The target is a BspA family leucine-rich repeat surface protein from Mycoplasma yeatsii.

Target sequence: MGDKFDTSQVTTIERMFRGAESFNQNINTQEKQKADGSKYTAWDVSKVRDVSAMFQNARAFNQDISKWNVTINDTELFKNFNSGANAEFKDQKLPEKIRNSLRTNS

Starting nanobody, numbered sequentially: DVQLVESGGGVVQPGGSLRLSCVASGYTISNSWSGWYRQAPGKEREKVAHIFHIGLTDYADSAKGRFTISRDESKNTVYLQMNSLRPEDTAAYYCRAFDRYPDRDYWGQGTLVTVSS

Predicted complex (target, then binder):
Amino acid sequence: MGDKFDTSQVTTIERMFRGAESFNQNINTQEKQKADGSKYTAWDVSKVRDVSAMFQNARAFNQDISKWNVTINDTELFKNFNSGANAEFKDQKLPEKIRNSLRTNS
Amino acid sequence: DVQLVESGGGVVQPGGSLRLSCVASGYTISNSWSGWYRQAPGKEREKVAHIFHIGLTDYADSAKGRFTISRDESKNTVYLQMNSLRPEDTAAYYCRAFDRYPDRDYWGQGTLVTVSS
Repeated sequence: MGDKFDTSQVTTIERMFRGAESFNQNINTQEKQKADGSKYTAWDVSKVRDVSAMFQNARAFNQDISKWNVTINDTELFKNFNSGANAEFKDQKLPEKIRNSLRTNS
Repeated sequence: DVQLVESGGGVVQPGGSLRLSCVASGYTISNSWSGWYRQAPGKEREKVAHIFHIGLTDYADSAKGRFTISRDESKNTVYLQMNSLRPEDTAAYYCRAFDRYPDRDYWGQGTLVTVSS
């Protein structure tokens, strides 16, 4: 149930999928509804402080996560975000801040 | 010194259930992802299930709906509940842990599951 996961209070996910070479679930930010009818945002990453190496060597992961609202400003905390990952997990699939950081440094 | 010790394997008839346990020492199971892999005779080792430190789970297609990965942090133990077992589930089952700090990949020595009529 990766697409329903509530991360709104999560602050630490750096390296979380590093080396998870078969993981490939939809984890993009999206609005969901609880059983009581109330709404929440799945994969709200606005409180996450560090995403370094999160998908390093995650060779199967190829989902769109472009809706992630990454609030991190220090590009060291994006280091190796997708190094060695699936070759198609790039560009428009990435959160805007990370995509822009990679373009600036290329 | 990290150790992963699996237990709970055995011989069971088709349709039966087993629960595998993986007790970790020198490693805190909530620090990164843990999982179960299996290797049948003549086949390559394959993923069965992962559990990530925030509680997110991931299953191979062959395991979905029949197997459940879980953990008990107070016992530093990862479990695989296997229901509706089939002969093709016969394999050695290995616990794996991937520690975020340090960056290390650990394997248990395996526990044998045999599903036979």

All structures and binding outcomes here are computational predictions, and none has been measured.

## Mutant 1

What does G55T, in the binder's CDR2 loop, do to binding?

Prediction: Binding is much weaker, so the starting design remains the parent sequence, the best so far. G55 only grazes target F5, and with threonine the complex cannot be placed reliably. A branched side chain may crowd this spot or strain the loop.

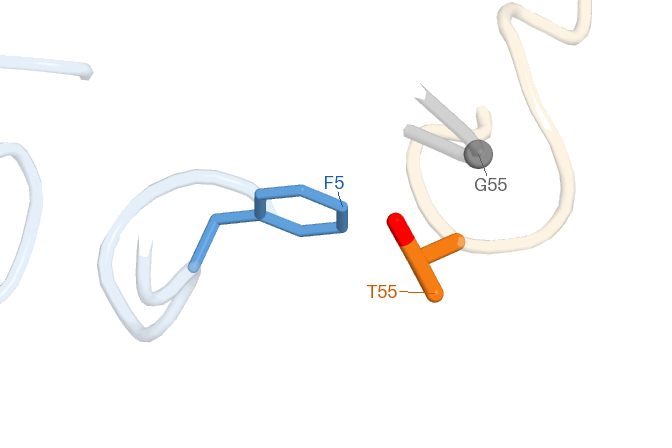
G55T overlaid on the parent's pose near target F5, with the old side chain gray, the new one orange and target residues blue. The close-ups each come from a single predicted structure, whose polar contacts are dashed; the text follows the consensus of the predictions, so the two can differ.

## Mutant 2

How does H53F+L56S+D58N in CDR2 fare?

Prediction: The combination is expected to hurt greatly, leaving no dependable binding mode. In the parent, H53 hydrogen-bonds to the target's T12 backbone, L56 nestles against target F5, F17, F23 and W43, and D58 hydrogen-bonds to target Q25. Small, polar serine seems ill suited to that aromatic patch, but the three effects cannot be separated.

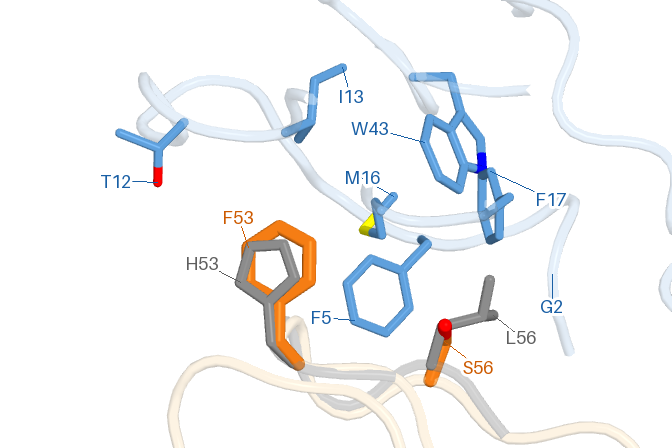
L56S and H53F overlaid on the parent's pose, near target F5, T12, M16, F17 and W43.

## Mutant 3

What follows from H50Q in CDR2?

Prediction: Binding is stronger, and this mutant becomes the parent sequence. H50 brushes target S22, while glutamine brushes A20, S22 and F23. Such light contacts do not clearly explain the gain.

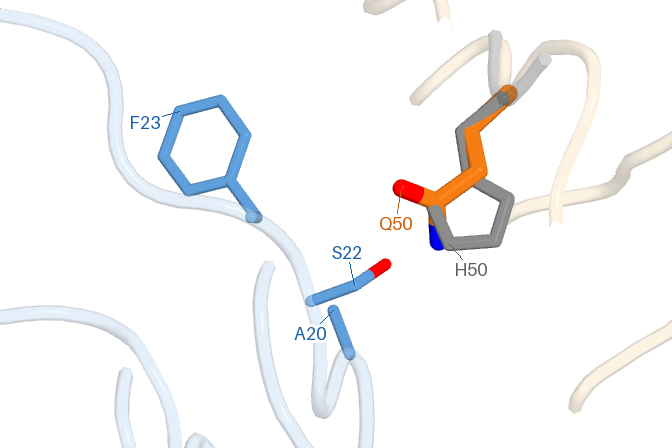
H50Q beside target A20, S22 and F23.

## Mutant 4

What is the effect of R100H in CDR3?

Prediction: Binding is about the same, so R100 stays. Arginine forms a salt bridge with target E14 and rests against target R15. Histidine loses the bridge but still touches R15 and hydrogen-bonds to its backbone, while binder Y101 and D103 lose some packing. The bridge appears dispensable.

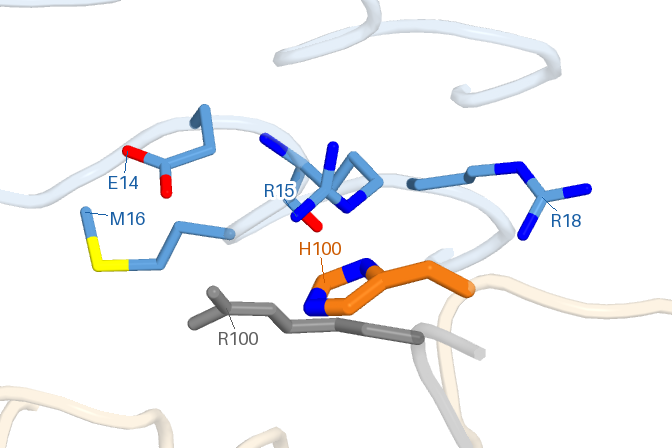
R100H with target E14, R15, M16 and R18.

## Mutant 5

How does R100S compare with the parent?

Prediction: Little changes in modelled binding, and serine is not adopted. It too gives up the bridge to target E14 and still touches R15, while the backbone hydrogen bond moves from target R15 to R18. Binder F52 loses contact with target M16 at no evident cost.

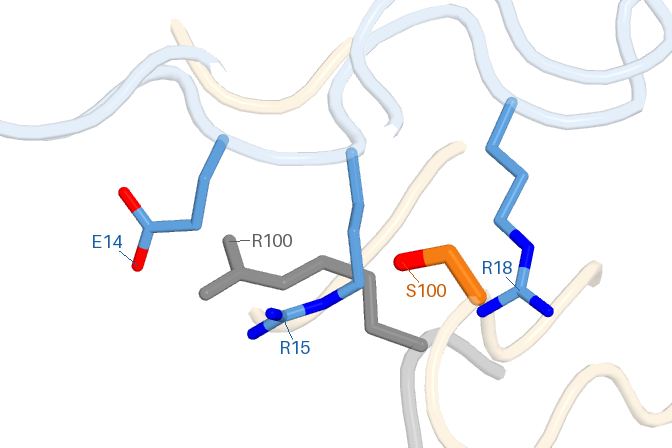
R100S with target E14, R15 and R18.

## Mutant 6

What happens with I54T+L56V+D58W in CDR2?

Prediction: Binding is far weaker, with no trustworthy pose, and the parent stands. Binder I54 normally covers target F5, V10 and M16, and L56 fills the aromatic patch. Shrinking both probably costs hydrophobic contact, and tryptophan replaces D58's polar partner for target Q25 with a bulky ring. No single substitution can be blamed.

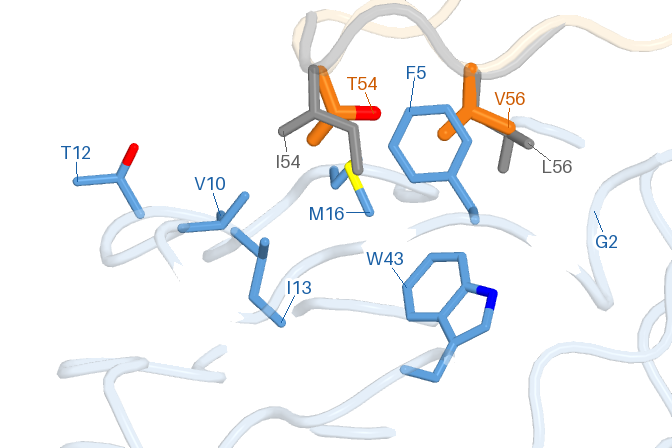
I54T and L56V overlaid on the parent's pose, near target F5, V10, M16 and W43.

## Mutant 7

What does R100A do?

Prediction: It is expected neither to help nor to hurt, and R100 remains. Like serine, alanine loses the bridge to target E14, touches R15 and bonds to R18 through its backbone. Neither length nor charge seems necessary here.

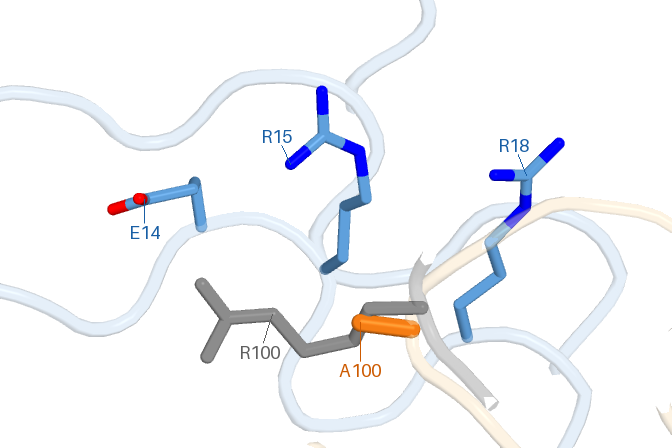
R100A with target E14, R15 and R18.

## Mutant 8

How does Q50N+H53R+R100F, spanning CDR2 and CDR3, fare?

Prediction: The trio is expected to help, and all three enter the parent sequence. R53 keeps histidine's contacts with target M16 and the T12 backbone, adding hydrogen bonds to the T12 side chain and E14 backbone. F100 gives up the salt bridge and lies against target R15 and M16, while N50 just grazes target S22. Arginine's reach may contribute, but the credit belongs to the set.

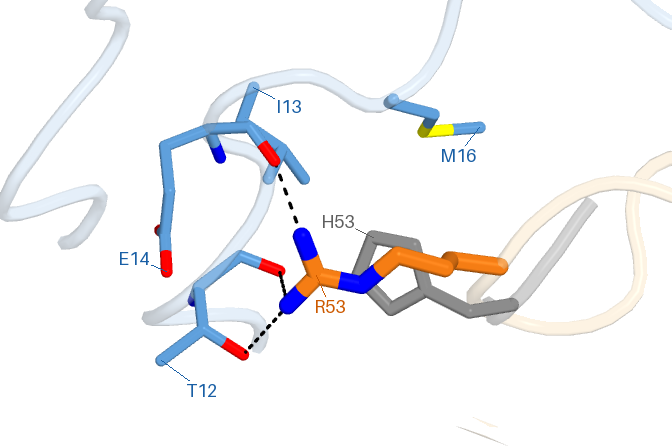
H53R with target T12, I13, E14 and M16.

## Mutant 9

What results from F52W+R96H+F100L, also across CDR2 and CDR3?

Prediction: Binding is much weaker, and none is kept. W52 retains target F17, A20 and F23 but loses M16, as L100 also does. H96 loses arginine's salt bridge to target E21 and finds no steady partner. Binder W33, R53 and I54 shed contacts too. The lost bridge and a larger ring are plausible causes, neither tested alone.

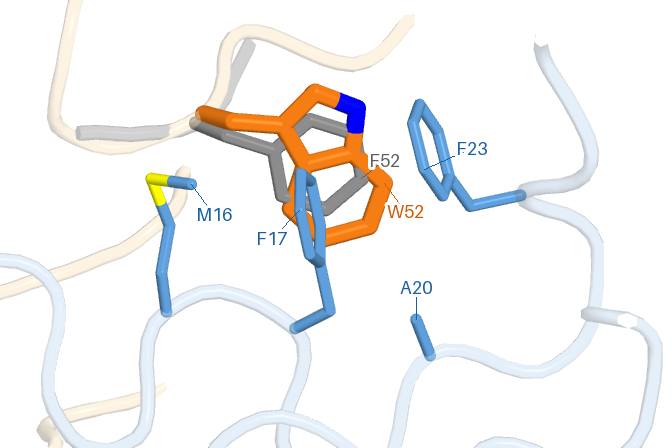
F52W with target M16, F17, A20 and F23.

## Mutant 10

What does P102S in CDR3 do?

Prediction: Binding is stronger, making this the new parent sequence. Neither proline nor serine touches the target consistently, but other binder residues shift. Y101 gains a hydrogen bond to target E14, and F100 a backbone bond to target R18, while R53 releases target T12 and F100 leaves M16. Removing proline's constraint may let the loop settle more favorably.

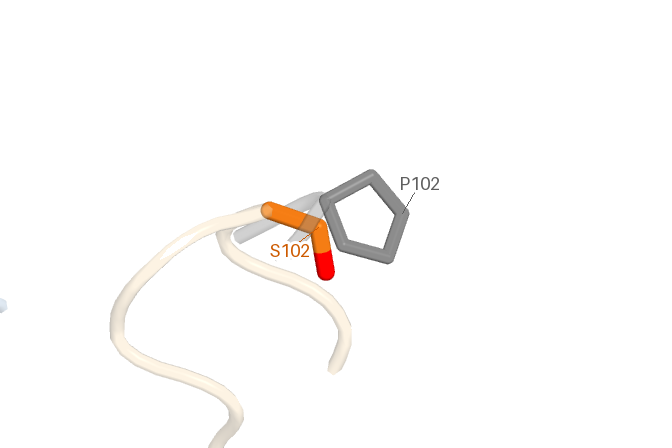
P102S, with no target residue close enough to be drawn.

## Mutant 11

What is the outcome of D58S?

Prediction: It is expected to hurt badly, so D58 stays. Serine still hydrogen-bonds to target Q25 but no longer touches F23. Hydrogen bonds from binder K47 to target S22 and from the binder's T57 backbone to Q25 also disappear. Aspartate may organize this whole polar edge.

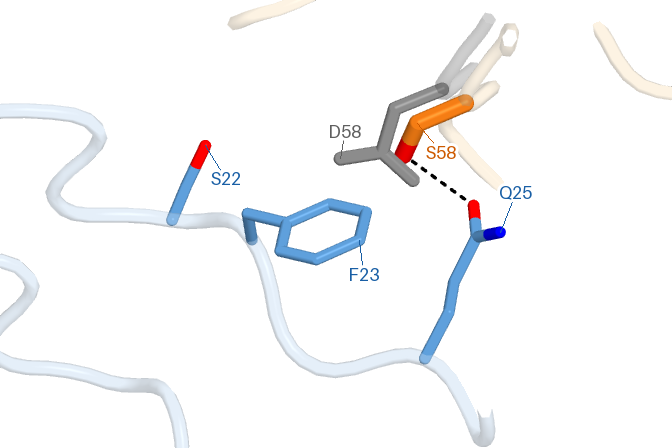
D58S with target S22, F23 and Q25.

## Mutant 12

How does F52H in CDR2 affect binding?

Prediction: Binding is far weaker, with no reliable docking, and F52 is retained. Phenylalanine sits among target M16, F17, A20 and F23. Histidine's smaller, more polar ring probably suits these nonpolar surroundings poorly.

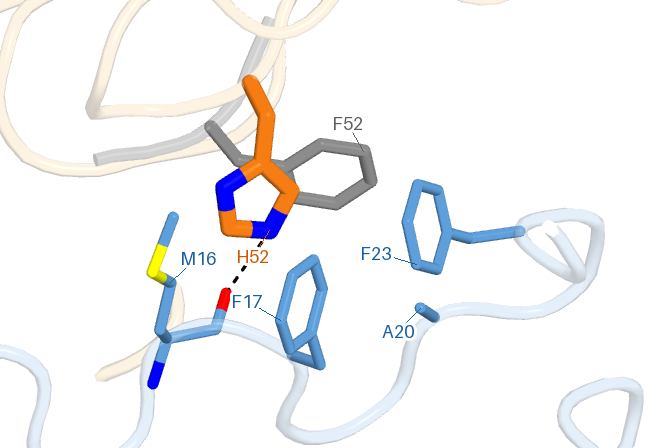
F52H with target M16, F17, A20 and F23.

## Mutant 13

What follows from R53F?

Prediction: Modelled binding weakens, so arginine stays. In the current parent, R53 touches target I13 and M16 and engages E14 through a salt bridge and a bond to its backbone. Phenylalanine keeps only M16, and binder F52 and F100 each lose a contact. The polar links to E14 appear valuable.

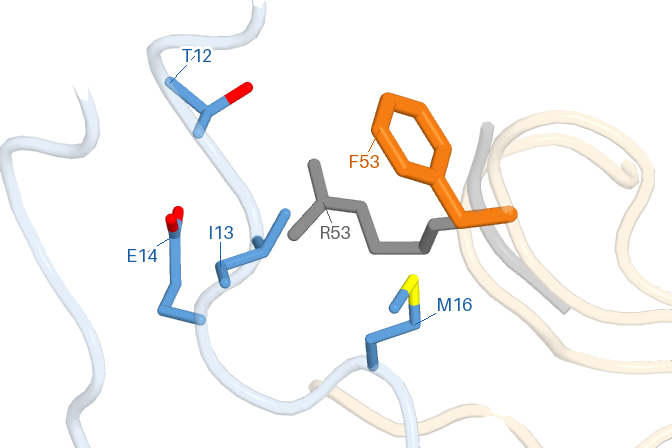
R53F with target T12, I13, E14 and M16.

## Mutant 14

How does F52Y fare?

Prediction: Binding is essentially unchanged, and the parent is kept. Tyrosine preserves the contacts with target M16, F17, A20 and F23, though binder F98 loses touch with target R18. The site seems to want a six-membered aromatic ring and to tolerate a hydroxyl on it.

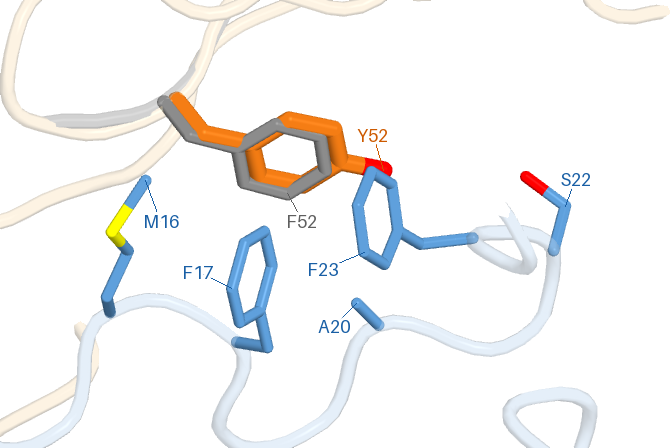
F52Y with target M16, F17, A20, S22 and F23.

## Mutant 15

What is the effect of G55A?

Prediction: It makes no appreciable difference to expected binding, so glycine stays. Alanine grazes target F5 just as glycine does. Set beside G55T, this suggests that the position accepts a methyl group but little more.

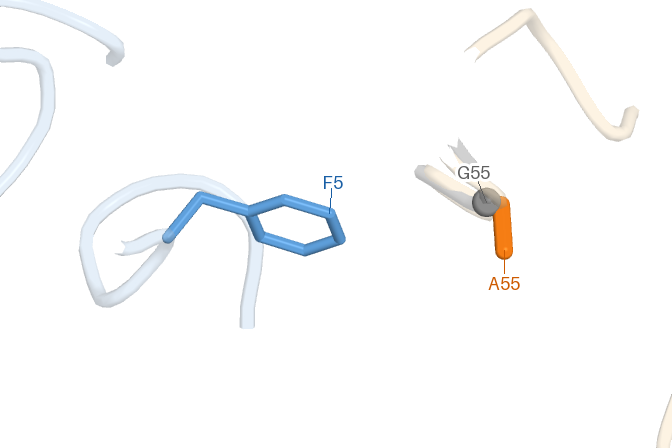
G55A beside target F5.

## Mutant 16

What happens with L56I?

Prediction: Binding is comparable, and leucine remains. Isoleucine loses the contacts with target G2 and M16 but keeps F5, F17, F23 and W43, while binder F100 gains a backbone bond to target R15. Covering the aromatic residues seems to matter more than where the side chain branches.

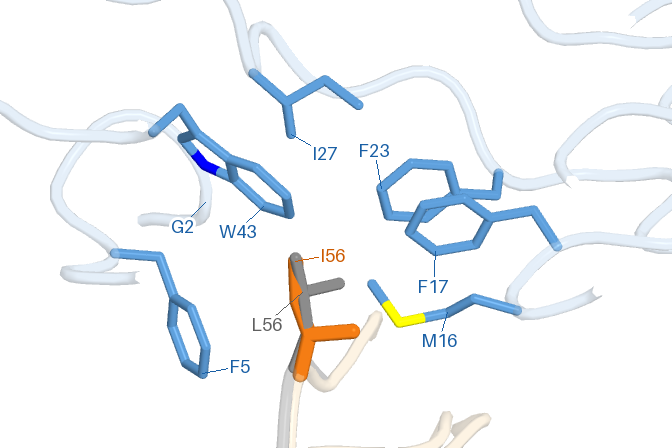
L56I with target G2, F5, M16, F17, F23 and W43.

## Mutant 17

How does F52I+R53Y+G55L in CDR2 compare?

Prediction: The set is expected to hurt severely, yields no credible pose and is dropped. It removes the ring beside target F17 and F23, takes away the charge facing target E14, and adds bulk near target F5. Each position has proved sensitive on its own, so any or all could be responsible.

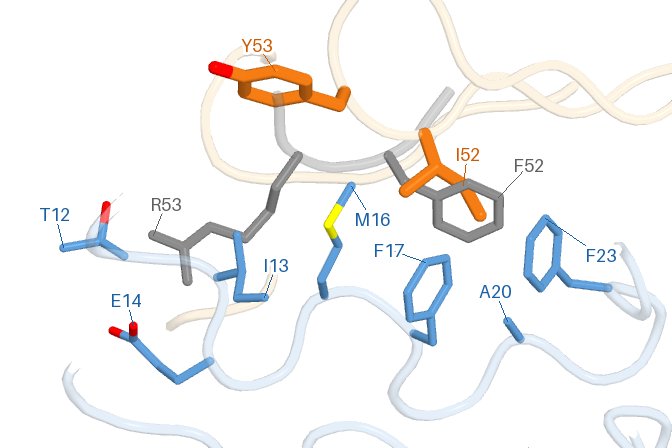
F52I and R53Y with target E14, M16, F17, A20 and F23.

## Mutant 18

What does F98G in CDR3 do?

Prediction: Binding is much weaker, so F98 is kept. Its ring lies against target R18 and G19, whereas glycine makes no lasting contact. Binder L56, F100 and Y101 also lose interactions, and new ones at R53, I54 and S102 do not compensate. The ring probably both covers target surface and supports the loop.

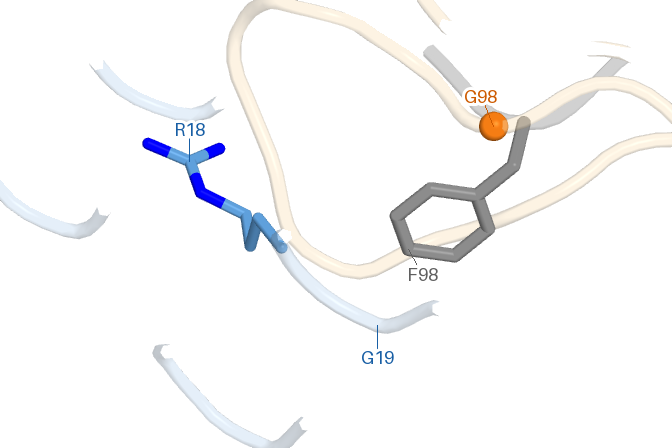
F98G with target R18 and G19.

## Mutant 19

What is the outcome of R53V?

Prediction: Valine is expected to hurt, and the parent sequence stands. It touches target M16 but loses I13 and both polar links to E14, although binder I54 gains contact with target W43. As with phenylalanine, nonpolar contact alone seems unable to replace arginine.

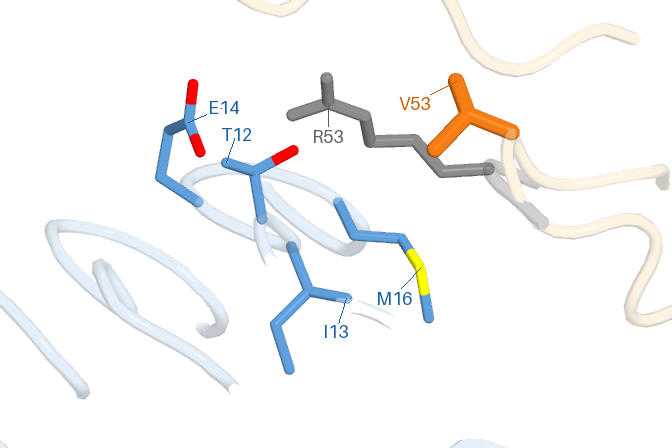
R53V with target T12, I13, E14 and M16.

## What this target wants from a binder

The best design is mutant 10, which carries H50N+H53R+R100F+P102S relative to the start. Its interface is modelled with confidence, and its predicted binding is far stronger than the starting nanobody's.

Final sequence: DVQLVESGGGVVQPGGSLRLSCVASGYTISNSWSGWYRQAPGKEREKVANIFRIGLTDYADSAKGRFTISRDESKNTVYLQMNSLRPEDTAAYYCRAFDFYSDRDYWGQGTLVTVSS

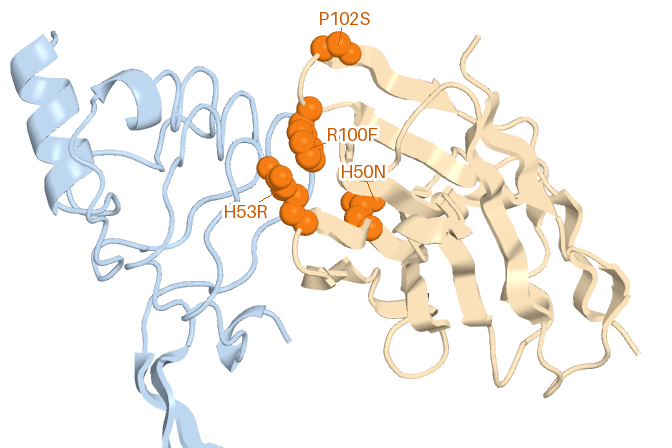
The final complex, with the target pale blue, the binder pale orange and the side chains that differ from the start as orange spheres.

The predictions favor a hydrophobic CDR2 core over the target's F5, M16, F17, A20, F23 and W43. That means phenylalanine or tyrosine at binder position 52, leucine or isoleucine at 56, and glycine or alanine at 55. Binder I54 also contributes contacts, though it is never changed alone.

Around that core, they favor arginine at 53 facing target E14, aspartate at 58 beside target F23 and Q25, and phenylalanine at 98 against target R18 and G19. Binder W33 and the salt bridges from binder R96 to target E21 and from binder D103 to target R18 persist in the final model, but their separate worth is untested.

Binder position 100 tolerates varied side chains. Glutamine is preferred to histidine at 50, with asparagine arriving only as part of a set, and serine is preferred to proline at 102, although neither position makes much direct contact.

The substitutions to avoid, by these predictions, are histidine at 52, nonpolar residues at 53, threonine at 55, serine at 58 and glycine at 98. Every combination that alters 52 or 56 is also expected to hurt greatly.